Nanobody edits against a halobacterial NUDIX hydrolase

Target, a NUDIX hydrolase from Halobacteria (possibly one domain of it): MDDYALVVNVDAAVVRGDEYLVIERSSEEDHAPGTLAFPGGKVEADVGADAVEETARREVREETGVEVGVVEYVTSGTFVADEGTDCLNVVARCEYESGEPEVREPEEIADAFWIGYEELLAHSDVPEYVAAYAEGVEESR

Starting nanobody, numbered sequentially along the chain: EVQLVESGGGVVQPGGSLRLSCVASRINFRRAWIAWYRQTPGNQRDWLATINSGGSTGYADSVKGRFTVSRDNAKNTVYLQMNSLRPEDTALYYCRDVRRDYWGQGTLVTVSS

Here is the predicted structure of the unmutated complex.
């Protein structure tokens, strides 16, 4: 496999005051909480200019109905996704402009809501990488 | 309509203990994340502790080791056990449904001699 071909994913850390927009991914088990994540998705080949910014804006809107304004790069890192796909994840800080979170993709997303920064970091159920990204975003503010 | 009702507040001496209750109705309690906040006059509400739907907890540094949050899904109730209380814990204590952003009316805790 050519090590120079990566799928690019964008995680959009949408900030409103001291709160972050999170989504809860759907769980196959009805009684278990899903995994918390930032909204986001893959960069599509035809997006063109400002690919990270436009991907963040589109994914937040499509998943939650929230509109964002300024989008700024925070950090990036490589990881291997399920099925062995090599990925680059880009974390972007997105400033909230309007809209109330709603679930627009219910087969994949169980909920979308605002949570305070300190509260987000305090939960043991928050994946370590989500907490690390939130810390990076907070430092960039 | 959603209701969160706090109770258990009162007057207690420094070093004492209280247990607050938050009874929820008309919410999907098994899926709810319930948090405790407190507020003093003229200040914003401070986050203290949260218990998520799976029973995992998080605490603010100011109360870690002294306060314990727990839930009883059969009674639709979340508890805040407060030990080693100090005068600075005097406040109005609220519970909140974190995901839906619903708040209770609060219960007053006064810690004084």
């Amino acid at each position: 496999m050519d090590d120079y071909a990566l799928v690019v994913n964008v995680d959009a850390a949408v900030v409103r005051g001291d709160e972050y927009l999170v989504i809860e991914r759907s769980s196959e088990e009805d009684h278990a909480p899903g995994t918390l994540a930032f909204p986001g998705g893959k960069v599509e080949a035809d997006v063109g200019a400002d690919a990270v910014e436009e991907t963040a804006r589109r994914e937040v809107r499509e998943e939650t109905g929230v509109e964002v304004g300024v989008v700024e790069y925070v950090t990036s890192g490589t990881f291997v996704a399920d099925e062995g796909t090599d990925c680059l994840n880009v974390v972007a800080r997105c400033e909230y402009e309007s809209g109330e979170p709603e679930v627009r993709e219910p087969e994949e997303i169980a909920d979308a809501f605002w949570i305070g920064y300190e509260e987000l970091l305090a939960h043991s159920d928050v994946p370590e990488y989500v907490a690390a990204y939130a810390e990076g975003v907070e430092e960039s503010r | 309509e959603v209701q969160l009702v706090e109770s258990g507040g009162g007057v207690v001496q420094p070093g004492g203990s209280l247990r607050l209750s938050c009874v929820a109705s008309r919410i999907n309690f098994r899926r709810a994340w319930i948090a405790w906040y407190r507020q003093t006059p003229g200040n914003q509400r401070d986050w203290l502790a949260t218990i998520n739907s799976g029973g995992s907890t998080g605490y603010a540094d100011s109360v870690k080791g002294r306060f314990t949050v727990s839930r009883d899904n059969a009674k639709n109730t979340v508890y805040l056990q407060m030990n080693s209380l100090r005068p600075e814990d005097t406040a109005l204590y609220y519970c909140r449904d974190v995901r839906r952003d619903y708040w209770g009316q609060g219960t007053l805790v006064t810690v004084s001699s």

All structures and effects on binding described here were computed, and none was measured.

1. The first edit was Arg99 to Phe in the binder's CDR3, where the arginine formed salt bridges with target Glu24 and Asp111 and lay against Phe113. Computed binding fell far below that of the starting design. The variant could not be placed reliably on the target, plausibly because a neutral ring could not replace a positive charge beside acidic side chains.

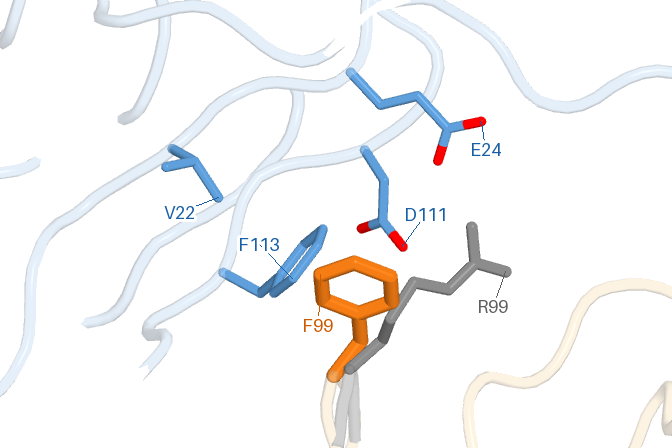
Arg99 to Phe, with the old side chain in gray, the new one in orange, and target Glu24, Asp111 and Phe113 in blue. Each close-up shows one of several predicted models, with close polar atoms joined by dashes; some don't hold up in repeat predictions, and the text doesn't count them.

2. Ser56 to Asn changed a CDR2 residue that hydrogen-bonded to Asp125 in a target loop. The variant scored about level with the starting design and was not kept. Asparagine preserved the bond and added some contact with Asp125, suggesting that either small polar side chain could do the job.

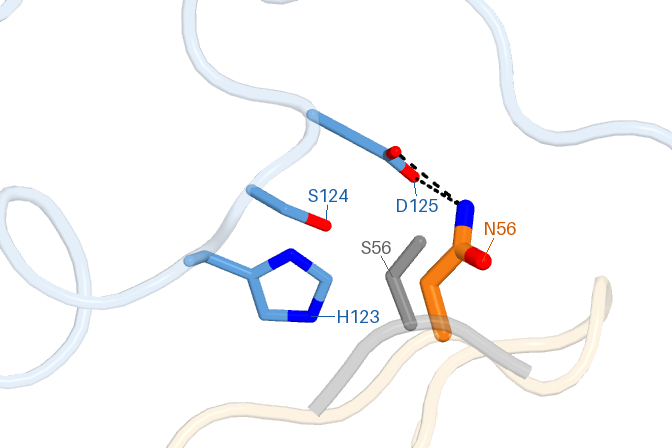
Ser56 to Asn, beside target His123, Ser124 and Asp125.

3. Val98 to Tyr replaced a CDR3 residue resting on Phe113, in a target strand. The modelled interaction got much stronger, and this became the running best. Tyrosine stayed against Phe113 and also reached Glu119 on a target helix, touching it and forming a hydrogen bond. That longer reach with a polar tip probably explained the gain. Elsewhere, binder Trp33 and Trp47 gained hydrogen bonds to target Glu24 and Glu119 respectively, while binder Arg99 left Phe113 and binder Arg100 lost its salt bridge to Asp111.

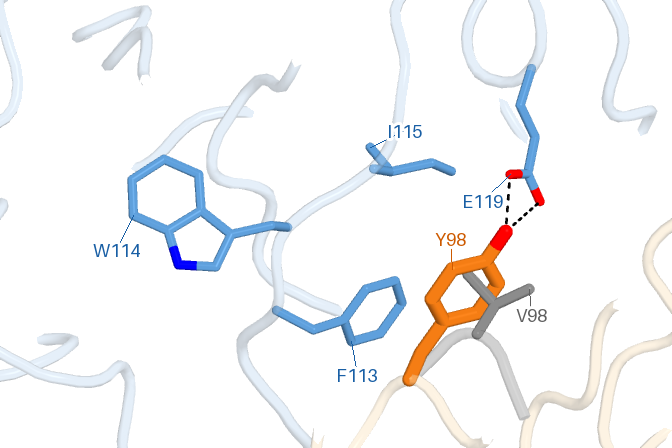
Val98 to Tyr, with target Phe113, Ile115 and Glu119.

4. Gly58 to Asn added a side chain in CDR2, where glycine only grazed target Ala122 and His123. Computed binding went up, and Asn58 joined Tyr98 in the running best. Asparagine lay against target His123 and hydrogen-bonded to it and to Ser124, including the serine's backbone. The amide apparently reached polar groups that glycine had left unused. Among other shifts, binder Asp101 gained a salt bridge with target Arg16, although binder Arg96 also came near that positive charge.

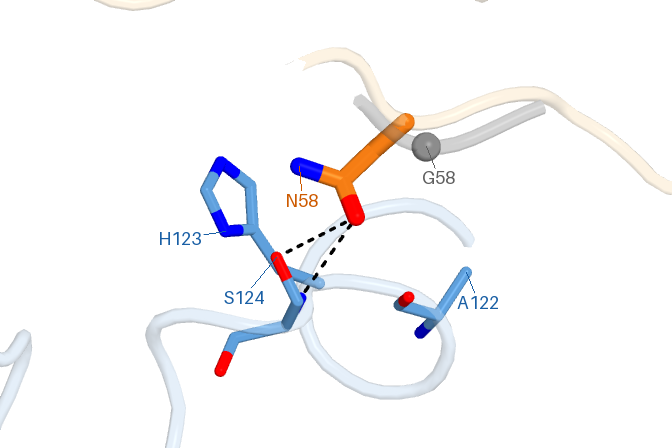
Gly58 to Asn, next to target Ala122, His123 and Ser124.

5. Tyr98 to Asn exchanged the CDR3 ring that now touched target Phe113, Ile115 and Glu119 and hydrogen-bonded to the glutamate. This edit was expected to hurt badly. No dependable bound arrangement emerged. Asparagine probably lacked both the nonpolar surface that valine and tyrosine offered Phe113 and the length to reach Glu119.

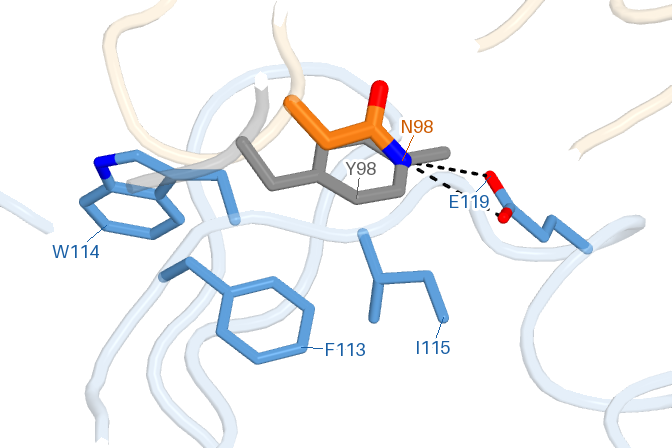
Tyr98 to Asn, with target Phe113, Ile115 and Glu119.

6. This trial combined Arg30 to Tyr in CDR1, Thr50 to Phe in CDR2 and Arg99 to Phe in CDR3. Arg30 had no lasting target contact, Thr50 hydrogen-bonded to target Glu119, and Arg99 paired with target Asp111 and bonded to the backbone of Ala110. The variant scored far below the running best, and its position on the target was uncertain. Phe99 could have been enough to cause this, given trial 1, but the other edits were not isolated.

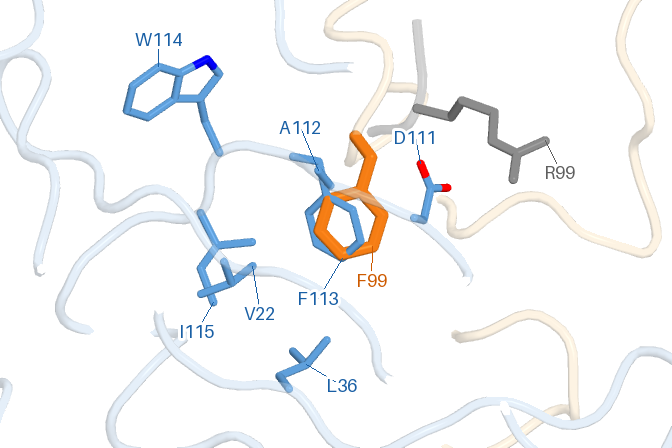
Arg99 to Phe, with target residues including Leu36, Asp111 and Phe113.

7. Asn52 to Lys altered a CDR2 residue that touched target Pro33 and hydrogen-bonded to Asp125. Computed binding dropped sharply. Lysine might have seemed a natural partner for the aspartate, but no convincing complex was obtained. Its longer chain may not have fitted where the compact amide sat, though there were no reliable contacts to confirm this.

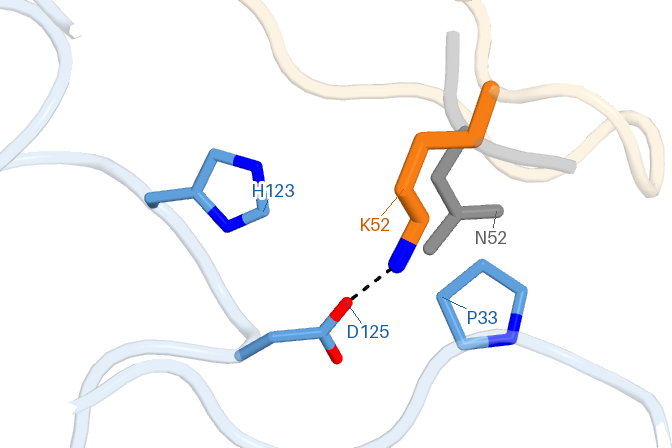
Asn52 to Lys, among target Pro33, His123 and Asp125.

8. Arg31 to Tyr and Trp33 to Val in CDR1 came with Arg99 to His in CDR3. Arg31 only brushed target Glu24, His31 and Ala110, whereas Trp33 spread across target Glu24, Pro33, Leu36, Phe113, His123 and Asp125. Arg99 held target Ala110 and Asp111. The modelled interaction became much weaker, with no trustworthy placement of the binder. Losing the charge at binder position 99 was a plausible cause, but this trial could not separate the edits.

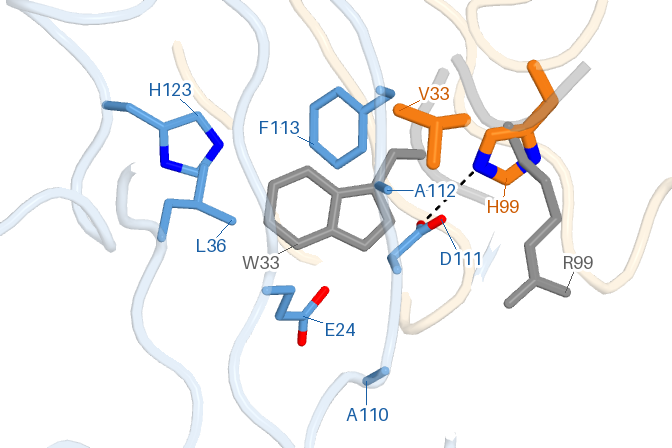
Trp33 to Val and Arg99 to His, with target Glu24, Leu36, Asp111 and Phe113.

9. Arg31 to Met, Asn58 to His and Tyr98 to Glu put an edit in each CDR. Arg31 had only glancing contacts, Asn58 hydrogen-bonded to target His123 and Ser124, and Tyr98 spanned target Phe113, Ile115 and Glu119. Together the edits were expected to hurt greatly. Met31 made no persistent contact, His58 touched His123 and Ser124 without hydrogen bonds, and Glu98 put a negative charge beside Glu119. Repulsion, the missing ring and the lost bonds could all have contributed, and new salt bridges from binder Arg99 and Arg100 did not compensate.

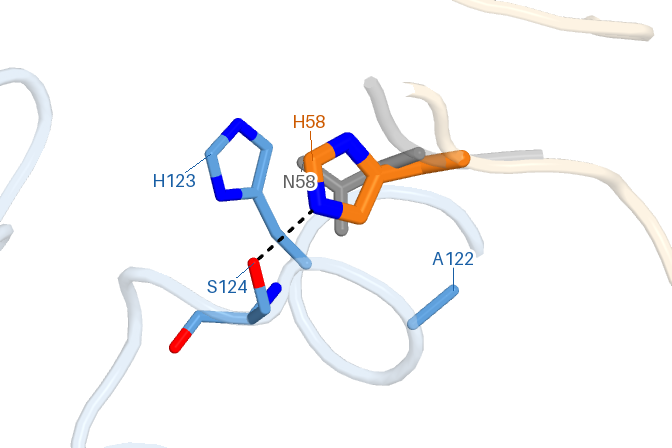
Asn58 to His, beside target Ala122, His123 and Ser124.

10. Arg99 to His was made alone, replacing the salt bridge partner of target Asp111, which also bonded to the Ala110 backbone. Computed binding went down steeply. Histidine still hydrogen-bonded to Asp111 and touched both it and Phe113, but the salt bridge and backbone bond were gone. Since histidine is mostly uncharged at neutral pH, the result suggested that contact alone could not stand in for a long, positive side chain.

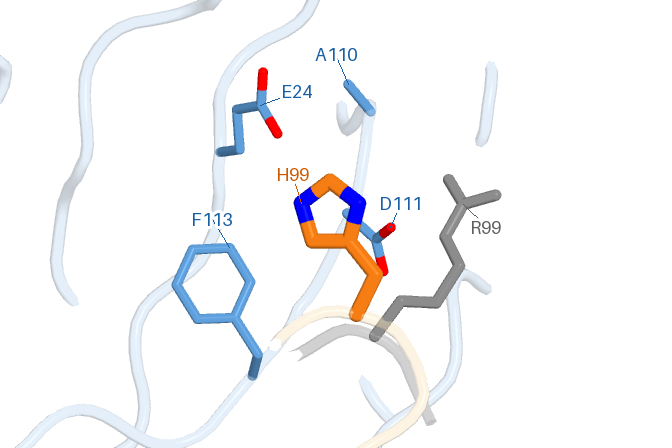
Arg99 to His, with target Glu24, Ala110, Asp111 and Phe113.

11. Trp33 to Ile shrank the CDR1 residue that covered target Glu24, Pro33, Leu36, Phe113, His123 and Asp125. The modelled interaction was essentially unchanged in strength, and the running best kept tryptophan. Isoleucine touched only Phe113. Binder Asn52 also lost its contacts with target Pro33 and Asp125, and binder Asn58 its bond to His123. The broad footprint of tryptophan therefore seemed to be worth less than its size implied.

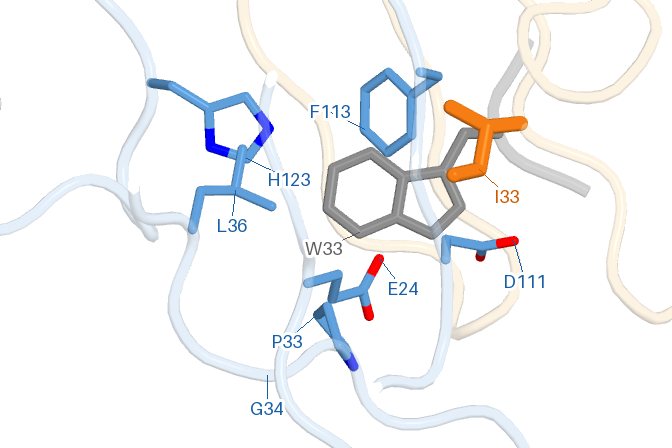
Trp33 to Ile, with target Glu24, Pro33, Leu36, Phe113 and His123.

12. Trp33 to Leu, Thr50 to Lys and Asp101 to Glu were tried together. Trp33 covered the patch around target Phe113, Thr50 hydrogen-bonded to target Glu119, and Asp101 in CDR3 paired with target Arg16. This combination scored far below the running best and gave no reliable bound structure. Because isoleucine had been tolerated at binder position 33, crowding by the longer Lys50 or Glu101 was a reasonable suspicion, though leucine could not be cleared.

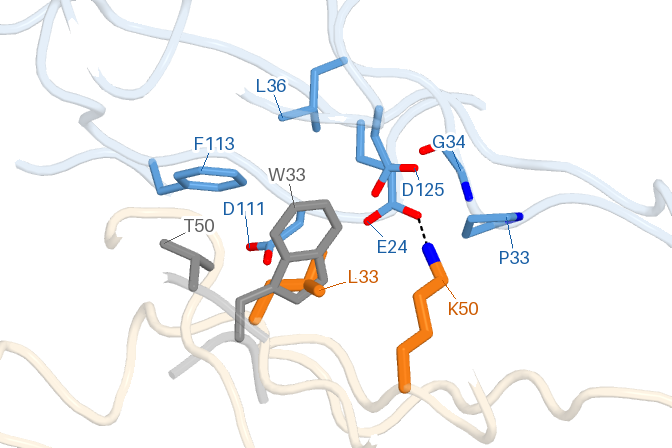
Trp33 to Leu and Thr50 to Lys, with target Glu24, Leu36, Phe113 and Asp125.

13. Ser53 to Glu changed a CDR2 residue in faint contact with target Pro33. A large fall in computed binding followed, and the binder's placement was left unresolved. The original contact did not explain such a loss. A bigger, negative side chain may have been crowded, or repelled by acidic target residues such as Glu24.

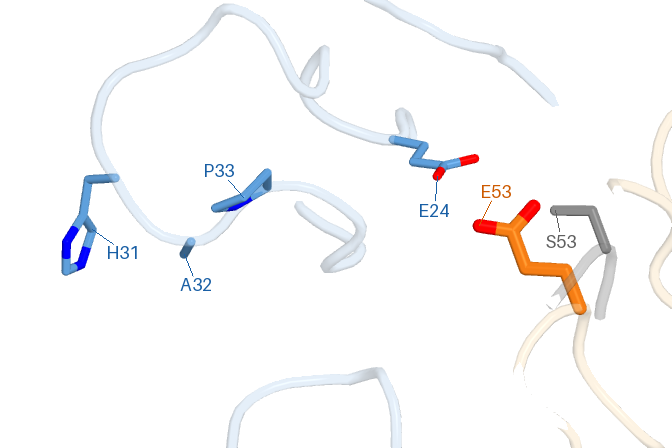
Ser53 to Glu, near target Glu24, His31, Ala32 and Pro33.

14. Arg30 to Ser and Trp33 to Arg in CDR1 were combined with Arg99 to Lys in CDR3. Arg30 had no regular partner, Trp33 lay across the patch containing target Glu24 and Phe113, and Arg99 engaged target Ala110 and Asp111. The variant scored about the same as the running best and was not carried forward. Arg33 formed salt bridges with Glu24 and Asp111 while touching Phe113, but Lys99 only skimmed target Val103 and Asp111. The new charge pairs may have offset the one lost at binder position 99.

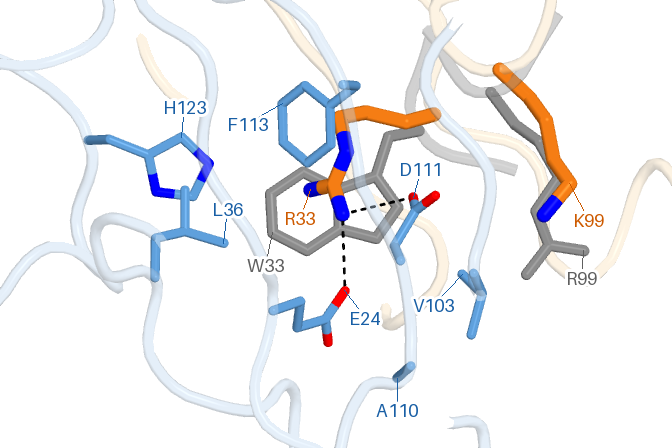
Trp33 to Arg and Arg99 to Lys, with target Glu24, Val103, Asp111 and Phe113.

15. Trp33 to Arg and Ile34 to Leu in CDR1 were combined with Gly55 to Asp in CDR2. Of the old residues, only Trp33 consistently touched the target, on the patch around Glu24 and Phe113. The modelled interaction got stronger, and all three edits entered the running best. Arg33 again paired with target Glu24 and Asp111 and rested on Phe113, while Leu34 and Asp55 found no lasting partners. Binder Asn52 switched its hydrogen bond from target Asp125 to His123, to which binder Asn58 no longer bonded. Having Arg33 and Arg99 together at the acidic patch was a likely explanation, although indirect effects of the other two edits could not be excluded.

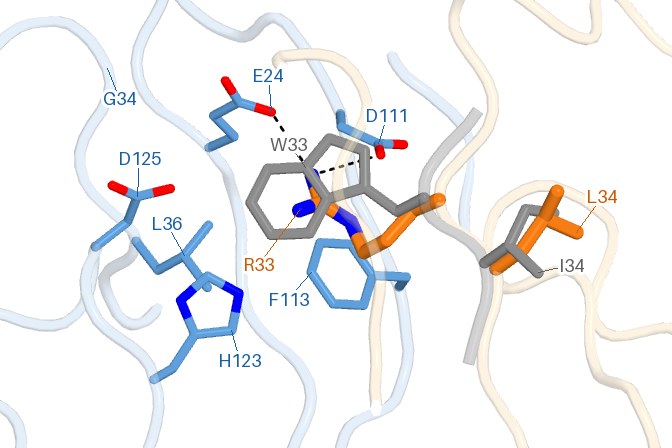
Trp33 to Arg and Ile34 to Leu, with target Glu24, Asp111, Phe113 and His123.

16. Asn58 to Ile replaced the CDR2 amide that now hydrogen-bonded to target Ser124 and the Ala122 backbone and lay against His123. Computed binding went down, so asparagine stayed. Isoleucine touched target Glu119 and His123 without hydrogen bonds, and binder Asn52 lost its bond to His123. As with glycine and histidine here, contact without polar bonds appeared to be a poorer match for this stretch of the target.

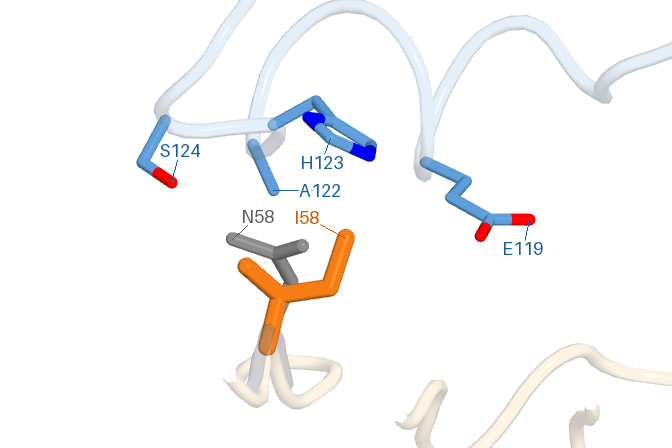
Asn58 to Ile, beside target Glu119, Ala122, His123 and Ser124.

The best design overall came from trial 15, with computed binding far above that of the start. It carried Trp33 to Arg, Ile34 to Leu, Gly55 to Asp, Gly58 to Asn and Val98 to Tyr.

Final sequence: EVQLVESGGGVVQPGGSLRLSCVASRINFRRARLAWYRQTPGNQRDWLATINSGDSTNYADSVKGRFTVSRDNAKNTVYLQMNSLRPEDTALYYCRDYRRDYWGQGTLVTVSS

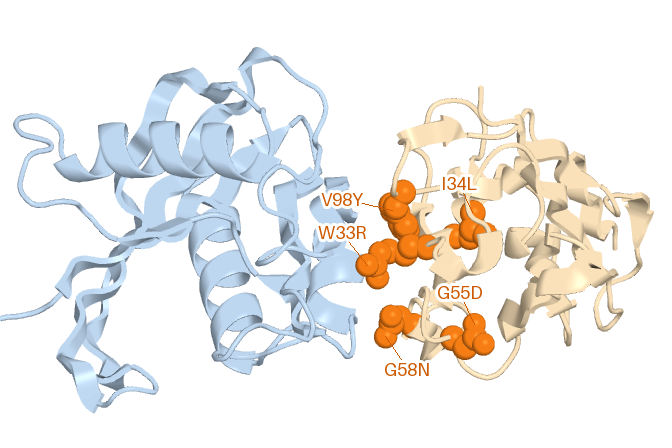
The whole final complex, with the target in pale blue, the binder in pale orange and the side chains that differ from the start as orange spheres.

Against this target, the predictions favored long, positive side chains facing the acidic patch at Glu24 and Asp111, best supplied by arginines at binder positions 33 and 99. Tryptophan's bulk was dispensable at binder position 33, where isoleucine and arginine also reached target Phe113. At binder position 98 they favored tyrosine, whose ring and hydroxyl linked target Phe113 to Glu119. At binder position 58 they favored a compact amide able to hydrogen-bond along target Ala122 to Ser124.

The rest of the confidently modelled interface came from unchanged residues. Framework Trp47 lay along the target helix at Glu118, Glu119 and Ala122. Binder Gln44, Thr50 and Asn52 hydrogen-bonded to target Asp18, Glu119 and His123 respectively, and binder Arg96 and Asp101 paired with target Glu19 and Arg16.

On the binder, the predictions disfavored phenylalanine or histidine at position 99, a short polar residue at 98, a nonpolar one at 58, lysine at 52 and glutamate at 53. Glutamate at 98 and large residues at 50 were also suspect, though they appeared only alongside other edits. Even on this acidic surface, added positive charge was favored only where it could reach and pair with a carboxylate.